Interviewer: A tryptophan in a loop stands out at this site on precorrin-2 dehydrogenase, from the Terrabacteria group.

The target sequence is: MSYYPVMLDLRGRPVLFVGGGWETEAKVRGLLEAGARVTLLSPREHPGLEALALEGSLTWLRRGYRRGDLAGFALVFSHPPDRSLNAPVAEEARERGVWLNAVDDPARCDFILPAAHRQGDLVVAVSTGGAAPALGVRIRQRLAREYGPEYAEYLRLLRSFRPLVLRAYPHDFEARRAAWYRMVDSPALERVALGEVEAAREVLLRALRQQHPPHPPQPPQECPQGCPQEQEQSTLAAAPAPAAAAAAASEATP

The starting nanobody is: QVQLQESGGGVVGPGGSLRLACAFSGRTDILYAVAWFRQTPGEERDFVAAITLSSGFTSYGDFVEGRFTITRDNAKNTVNLQMNFLKPEDTADYYCAAVDGGDLANEFEYWGQGTQVTVSS

Computed backbone of the complex, before any changes:
Amino acid sequence: MSYYPVMLDLRGRPVLFVGGGWETEAKVRGLLEAGARVTLLSPREHPGLEALALEGSLTWLRRGYRRGDLAGFALVFSHPPDRSLNAPVAEEARERGVWLNAVDDPARCDFILPAAHRQGDLVVAVSTGGAAPALGVRIRQRLAREYGPEYAEYLRLLRSFRPLVLRAYPHDFEARRAAWYRMVDSPALERVALGEVEAAREVLLRALRQQHPPHPPQPPQECPQGCPQEQEQSTLAAAPAPAAAAAAASEATP
Amino acid sequence: QVQLQESGGGVVGPGGSLRLACAFSGRTDILYAVAWFRQTPGEERDFVAAITLSSGFTSYGDFVEGRFTITRDNAKNTVNLQMNFLKPEDTADYYCAAVDGGDLANEFEYWGQGTQVTVSS
């Protein structure tokens, strides 16, 4: 397995899209939705992008790629209809150390766009490392049936609880972690699936306020830049180990 | 949940024309693009042409050289491939494929069974 899975934060990042193929409109919109500052190089008409270019949401250079065009970009997509353009784009990308995705050209890619299923902020991506792309498609299709549109609303609802959880347990991140697990283990998702969002909210409020045996005090904090000491299991929804309550009636240990 | 059906294949002499049709049914509201591919025995599939259903953007493989035209009829849920000036090397199985609009990779998830085109010399 040669791929390392990452989710990129592209907000405000300059991204170059060498386009002109059929996938141009969808890919460019996806990058803009991720907050990237997109420059499109395409001499071809893209009717779905005209309004975005006119309002300034997209910088569109109505020409093809020229050597030197990669300067100043954080990430490059080469998706031209003439795939032979991938070679000179890749040569410049390598020289500048800019990461490239080249359509239909895995040997020239520094990263891939995997098969993915999205429901609002939920993203499930699948890679088989190039061994079996068809298997990746079947897995994504199964995930799409299992994780339906109710997850988009469910995640919006759960996100709205972030300040409530913090206010309820401002200095006890083990209690916040426990509250998040009570909330995600609750039947709130089933209520959302039935269209009963207010009932789901009440289920979450009850789960938030449900008491458990106390556990020892622990250091508080939220690190805005994702500090190294913000371990993936201690402070947030996917949060840290229960260092507390190790005693018989409690499991907390800071 | 999306089904594709090709039609219009057959035998034609060099320089002749054929019109292939791809009819799609089921959850067609999720589709972003429809494409044609072709395959000769023992080789990988070659991209022939694609069209986006909402905006009508078209793209063609290099070997097409202006000889083929892809069009859509959204009212009939069909995409057509007009093939002109056919050459013996155009002989292949032609497949229709479709892309789900929610797929970040734009992978062709839905495929038809193919229709044979033979250009006899």

How do they meet?

Designer: Every structure and binding effect here is computed, not measured at the bench. The tryptophan, target W22, lies against binder Y32 and A33 in CDR1, A50, F57 and S59 in CDR2, and V99 and F108 in CDR3. Binder D100 and E109 form salt bridges with target R140, on a helix.

Interviewer: In the opening round, how do the binder substitutions Y32->N and E109->D affect the bound state?

Designer: It is predicted to be destabilised. Y32 packs against target W22 and A26 and hydrogen-bonds to their backbone, while E109 reaches target V137 and R140. The variant has no reliable pose. Shorter side chains may fall short of those partners, but neither change can be blamed individually.

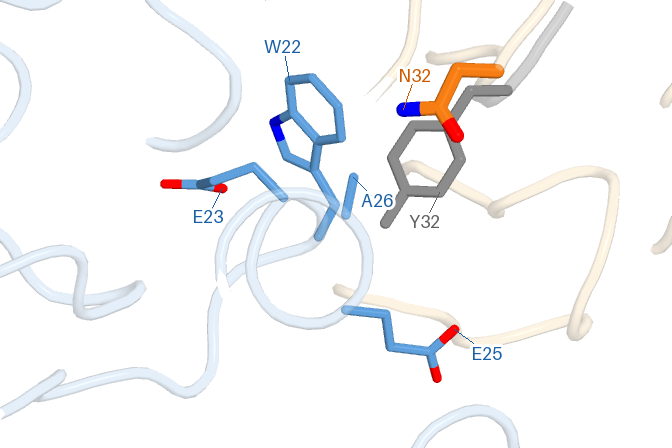
Y32->N near target W22, E25 and A26, with the old side chain gray, the new orange and target residues blue. Throughout, dashed lines are the polar contacts of just the one model drawn; the text goes by what most predictions agree on, which may be fewer bonds.

Interviewer: Is the Y32->W variant the better binder?

Designer: No, it is predicted to be far worse, with no convincing placement. Tryptophan is bulkier and lacks tyrosine's hydroxyl, so aromatic character alone seems insufficient beside the target backbone.

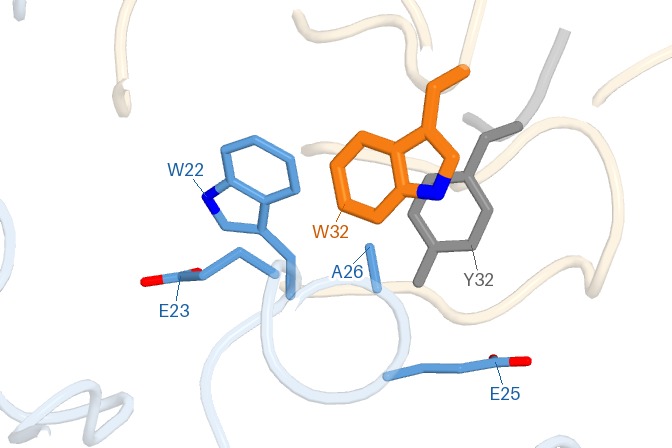
Y32->W beside target W22, E23, E25 and A26.

Interviewer: What is expected of T52->K relative to the parent sequence?

Designer: Binding is likely to be severely impaired. T52 in CDR2 only grazes target W22. The variant's pose is uncertain, but a long, charged lysine may fit poorly beside that ring.

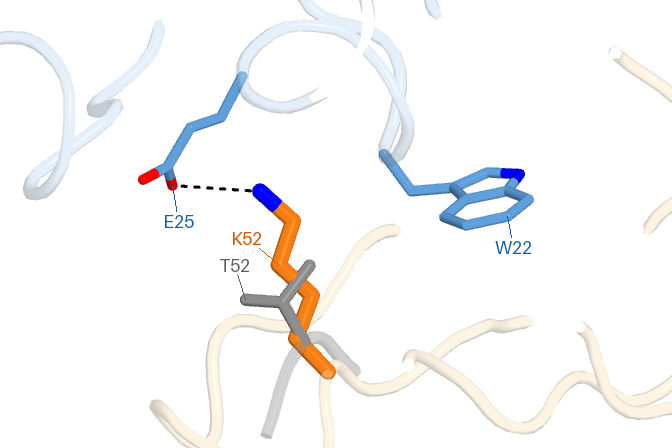
T52->K beside target W22 and E25.

Interviewer: Would E109->Y hurt how this binder sticks?

Designer: Yes, it's predicted to hurt badly, and no dependable pose emerges. A neutral tyrosine cannot replace glutamate's salt bridge to target R140, which may explain the loss.

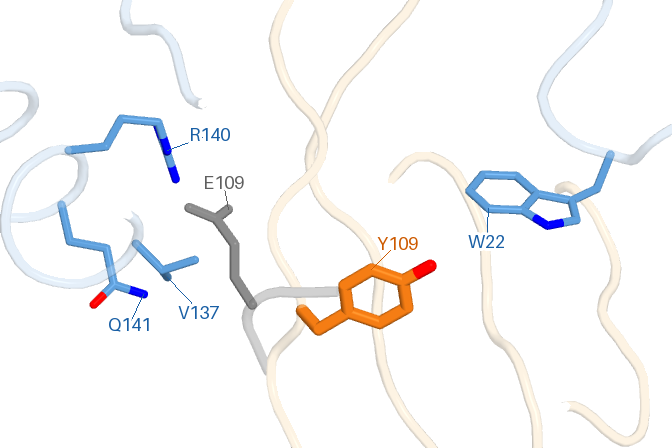
E109->Y, overlaid on the earlier pose, near target V137, R140 and Q141.

Interviewer: How would you characterise the impact of L104->V with F108->Y?

Designer: The modelled bound state is strongly destabilised. In the parent sequence, these CDR3 residues rest against target A116 and W22 respectively. Valine shortens one and tyrosine makes the other more polar, but with no trustworthy pose and both changed together, the cause stays open.

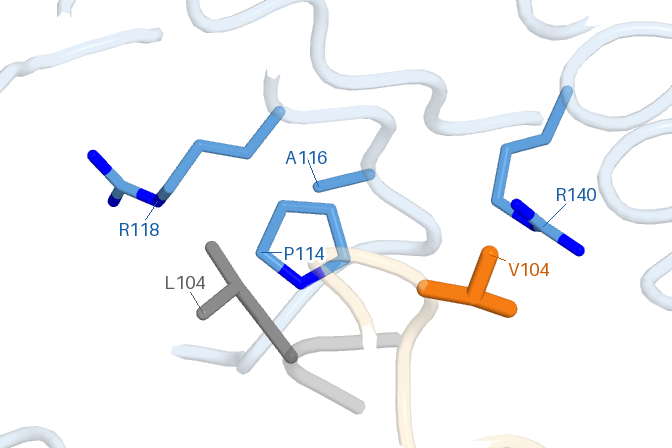
L104->V, overlaid on the earlier pose, near target P114, A116 and R140.

Interviewer: Is A105->M predicted to bind better?

Designer: No, it is predicted to be comparable. A backbone hydrogen bond from this CDR3 position to target K27 gives way to packing against target L113, P114 and A115. The exchange appears roughly even, and alanine stays.

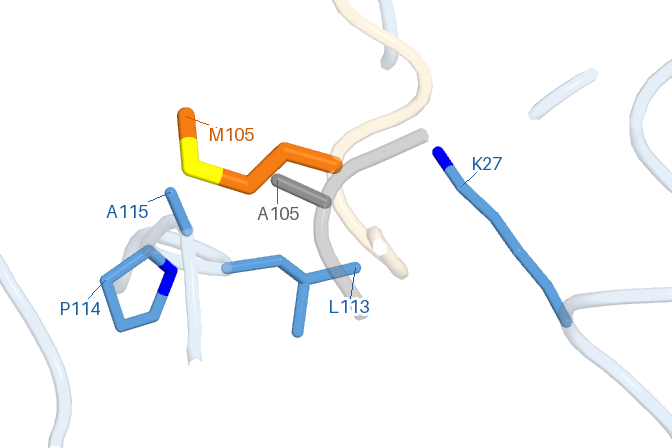
A105->M among target K27, L113, P114 and A115.

Interviewer: What is the expected outcome of F57->Y?

Designer: Binding is likely to be greatly impaired. F57 nestles between two target loops, touching G21 and W22 on one and R44, E45 and H46 on the other. An added hydroxyl may be hard to accommodate there, though no credible pose shows how.

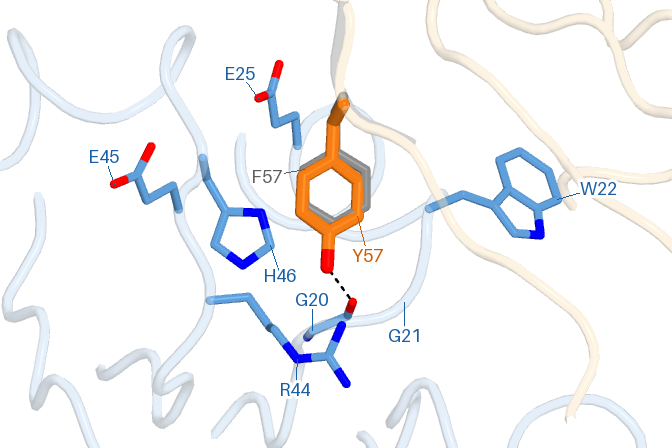
F57->Y among target G21, W22, R44, E45 and H46.

Interviewer: Would N106->H hurt binding?

Designer: No, the prediction shows no real effect. N106 in CDR3 merely brushes target W22, E23 and K27, whereas histidine packs against target W22, A26 and K27. Binder D103 also gains a salt bridge to target R140, and binder E109 a hydrogen bond to target Q141. The contacts don't explain the tie, and the parent sequence stands.

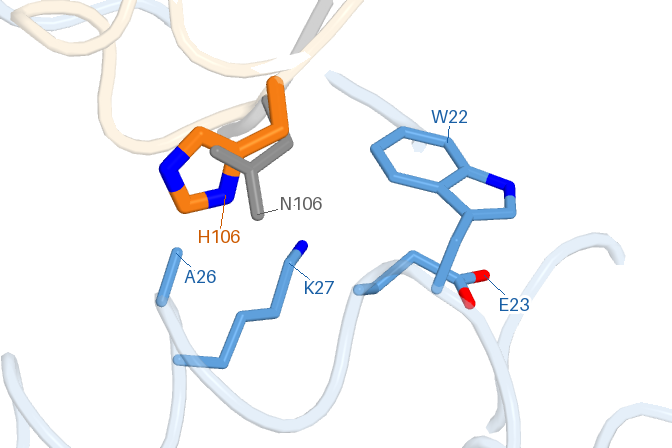
N106->H beside target W22, E23, A26 and K27.

Interviewer: What do T52->S and N106->T together do to the bound state?

Designer: It is predicted to be heavily destabilised, leaving no clear pose. Both original residues touch target W22 only lightly, so their contacts hardly account for so large a loss.

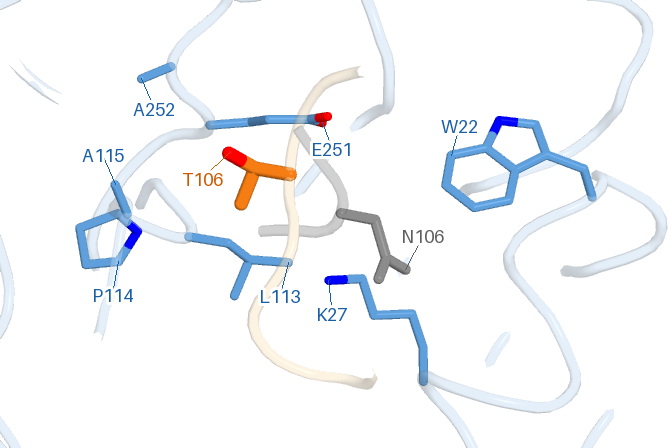
N106->T near target W22, K27, L113 and P114.

Interviewer: Does A105->I with E109->Y make a better binder?

Designer: No, it is predicted to be much worse, and its placement is unresolved. A105 and E109 normally engage target K27 and R140 respectively. E109->Y is very damaging alone, so this round says little about isoleucine.

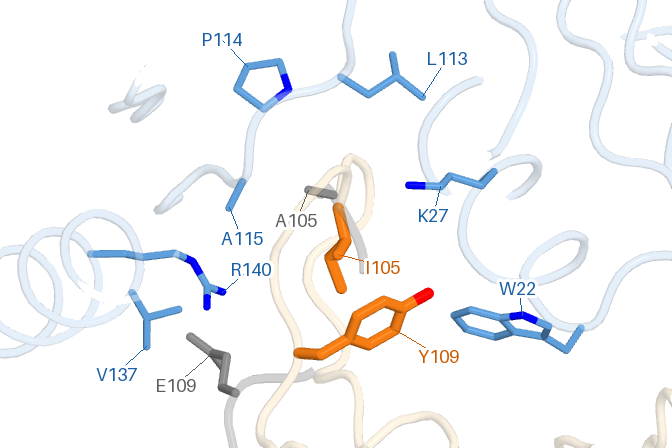
A105->I and E109->Y with target K27, P114, V137 and R140.

Interviewer: How should D103->Y with N106->L compare with the parent sequence?

Designer: Predicted binding is improved, and both are carried forward. Each replaces a glancing contact. Y103 lies against target A116 and R140 and hydrogen-bonds to the arginine, although binder D100 loses its salt bridge there. L106 packs against target W22, E23, A26 and K27, where leucine plausibly suits the ring and the nonpolar parts of its neighbours. This round cannot divide the credit.

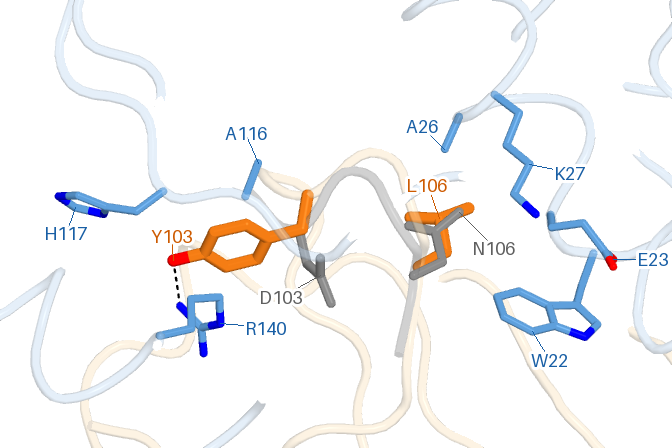
D103->Y and N106->L with target W22, K27, A116 and R140.

Interviewer: Would T52->Y with F108->Y hurt the new parent sequence?

Designer: Yes, it's predicted to hurt a great deal. T52 and F108 both press against target W22 in this parent. Larger side chains might crowd it, but the variant cannot be placed reliably, and neither substitution is isolated.

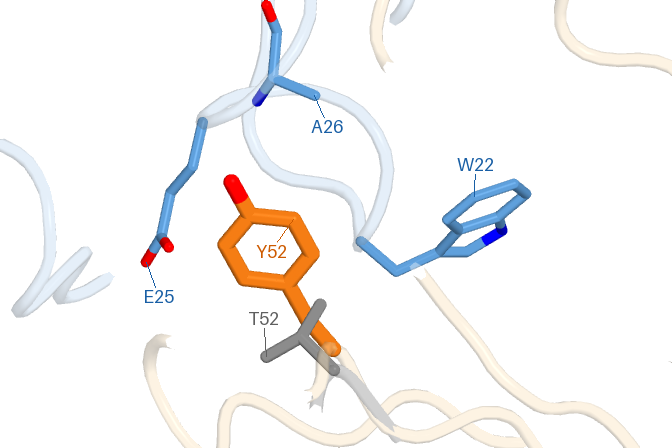
T52->Y, overlaid on the earlier pose, near target W22, E25 and A26.

Interviewer: How does F57->D affect the bound state?

Designer: It is sharply destabilised in the prediction, with no settled pose. A small, charged aspartate probably cannot fill the space the phenyl ring occupies between the target loops, and target E45 may repel it.

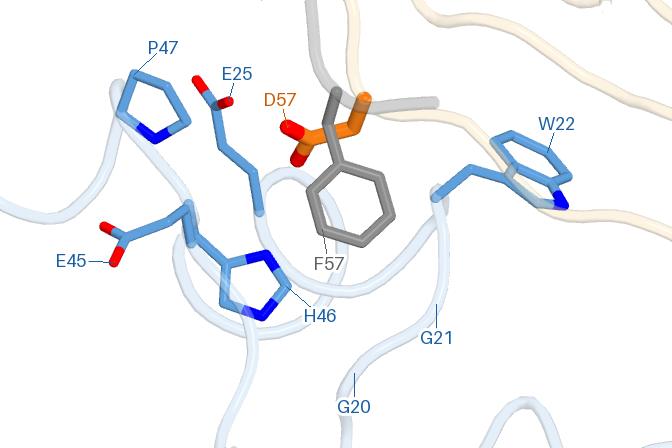
F57->D among target G21, W22, E45 and H46.

Interviewer: Is the T52->V variant the better binder?

Designer: Yes, it is predicted to be better, and it becomes the parent sequence. Valine keeps threonine's contact with target W22, and binder framework residue F47 now meets that ring too. Swapping a hydroxyl for a methyl preserves the branched shape, so I infer that this spot prefers something compact and nonpolar.

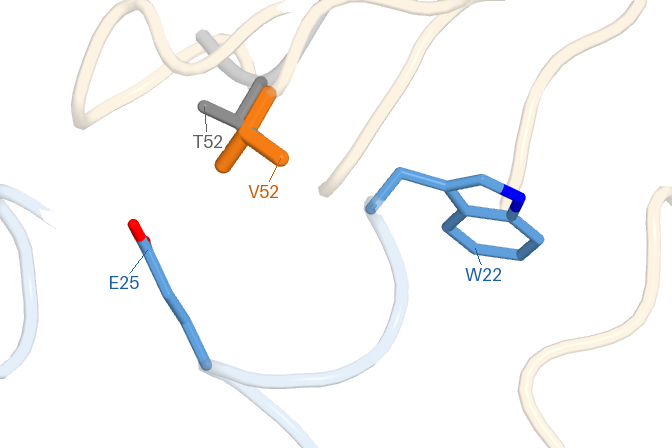
T52->V beside target W22 and E25.

Interviewer: What binding outcome do you expect from A33->M?

Designer: It is likely to be far weaker. A33 only skims target W22 in the current parent. Methionine packs against it, but the binder adopts a different pose, suggesting that the original arrangement lacks room for it.

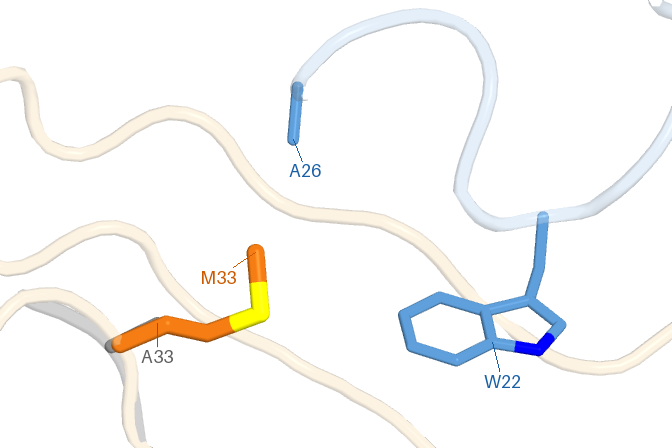
A33->M near target W22 and A26, with the old binder overlaid on the new pose.

Interviewer: Would F57->Y hurt in this background?

Designer: Yes, it's predicted to hurt. Tyrosine retains most of the ring's contacts and hydrogen-bonds to the backbone of target G20, while binder S59 gains contact with target W22. However, binder V52 loses its packing on that tryptophan, and binder T58 its backbone hydrogen bond to target R44. Accommodating the hydroxyl apparently costs more than it returns.

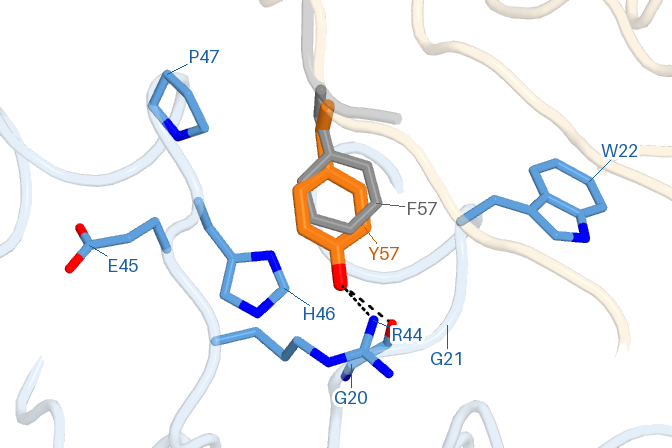
F57->Y among target G20, W22, R44, H46 and P47.

Interviewer: And what is the impact of Y103->D on the bound state?

Designer: It is predicted to be stabilised, so this return to aspartate is kept. Tyrosine packs against target A116, H117 and R140 and hydrogen-bonds to the arginine. Aspartate stays against that arginine and hydrogen-bonds to the backbone of target A116. Its negative charge may suit the positive neighbour better.

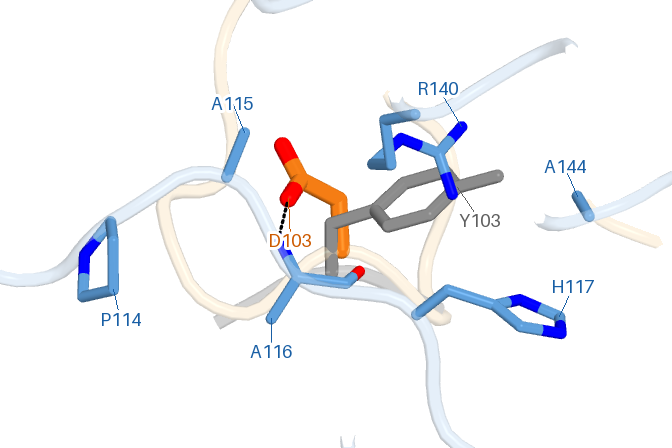
Y103->D near target A116, H117 and R140.

Interviewer: Which design comes out best overall?

Designer: The one carrying just T52->V and N106->L: QVQLQESGGGVVGPGGSLRLACAFSGRTDILYAVAWFRQTPGEERDFVAAIVLSSGFTSYGDFVEGRFTITRDNAKNTVNLQMNFLKPEDTADYYCAAVDGGDLALEFEYWGQGTQVTVSS

It is predicted to bind far better than the start, with a confidently modelled interface that includes the salt bridge from binder D100 to target R140.

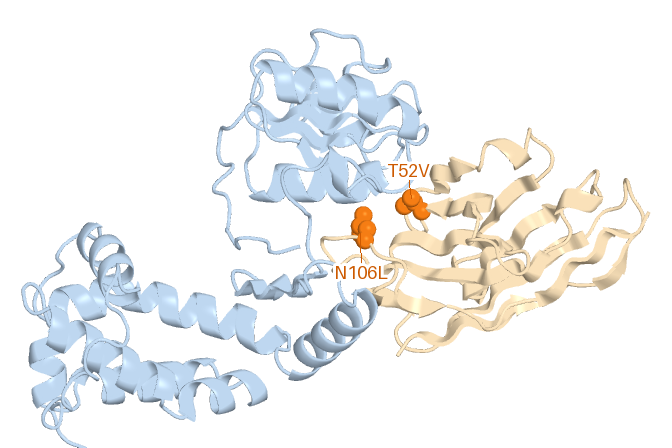
The final complex, with the target pale blue, the binder pale orange and side chains differing from the start as orange spheres.

Interviewer: So what does this target want from a binder?

Designer: The predictions favor a close, largely nonpolar enclosure around target W22, built from binder Y32, A33, F47, A50, V52, F57, V99, L106 and F108. That means tyrosine at 32 for packing and hydrogen bonding to the target backbone, a small residue at 33, compact valine at 52 and phenylalanine at 57. Leucine at 106 appears to fit well, though it is never tried alone.

Around target R140, they favor acidic side chains at binder positions 100, 103 and 109, with binder L104 resting on target A116. Binder position 105 tolerates methionine without benefit.

They disfavor extra bulk at 32 or 33, lysine at 52, a hydroxyl or negative charge at 57, and tyrosine in place of glutamate at 109. Added contacts alone do not ensure better predicted binding, especially when they disturb the fit around the tryptophan.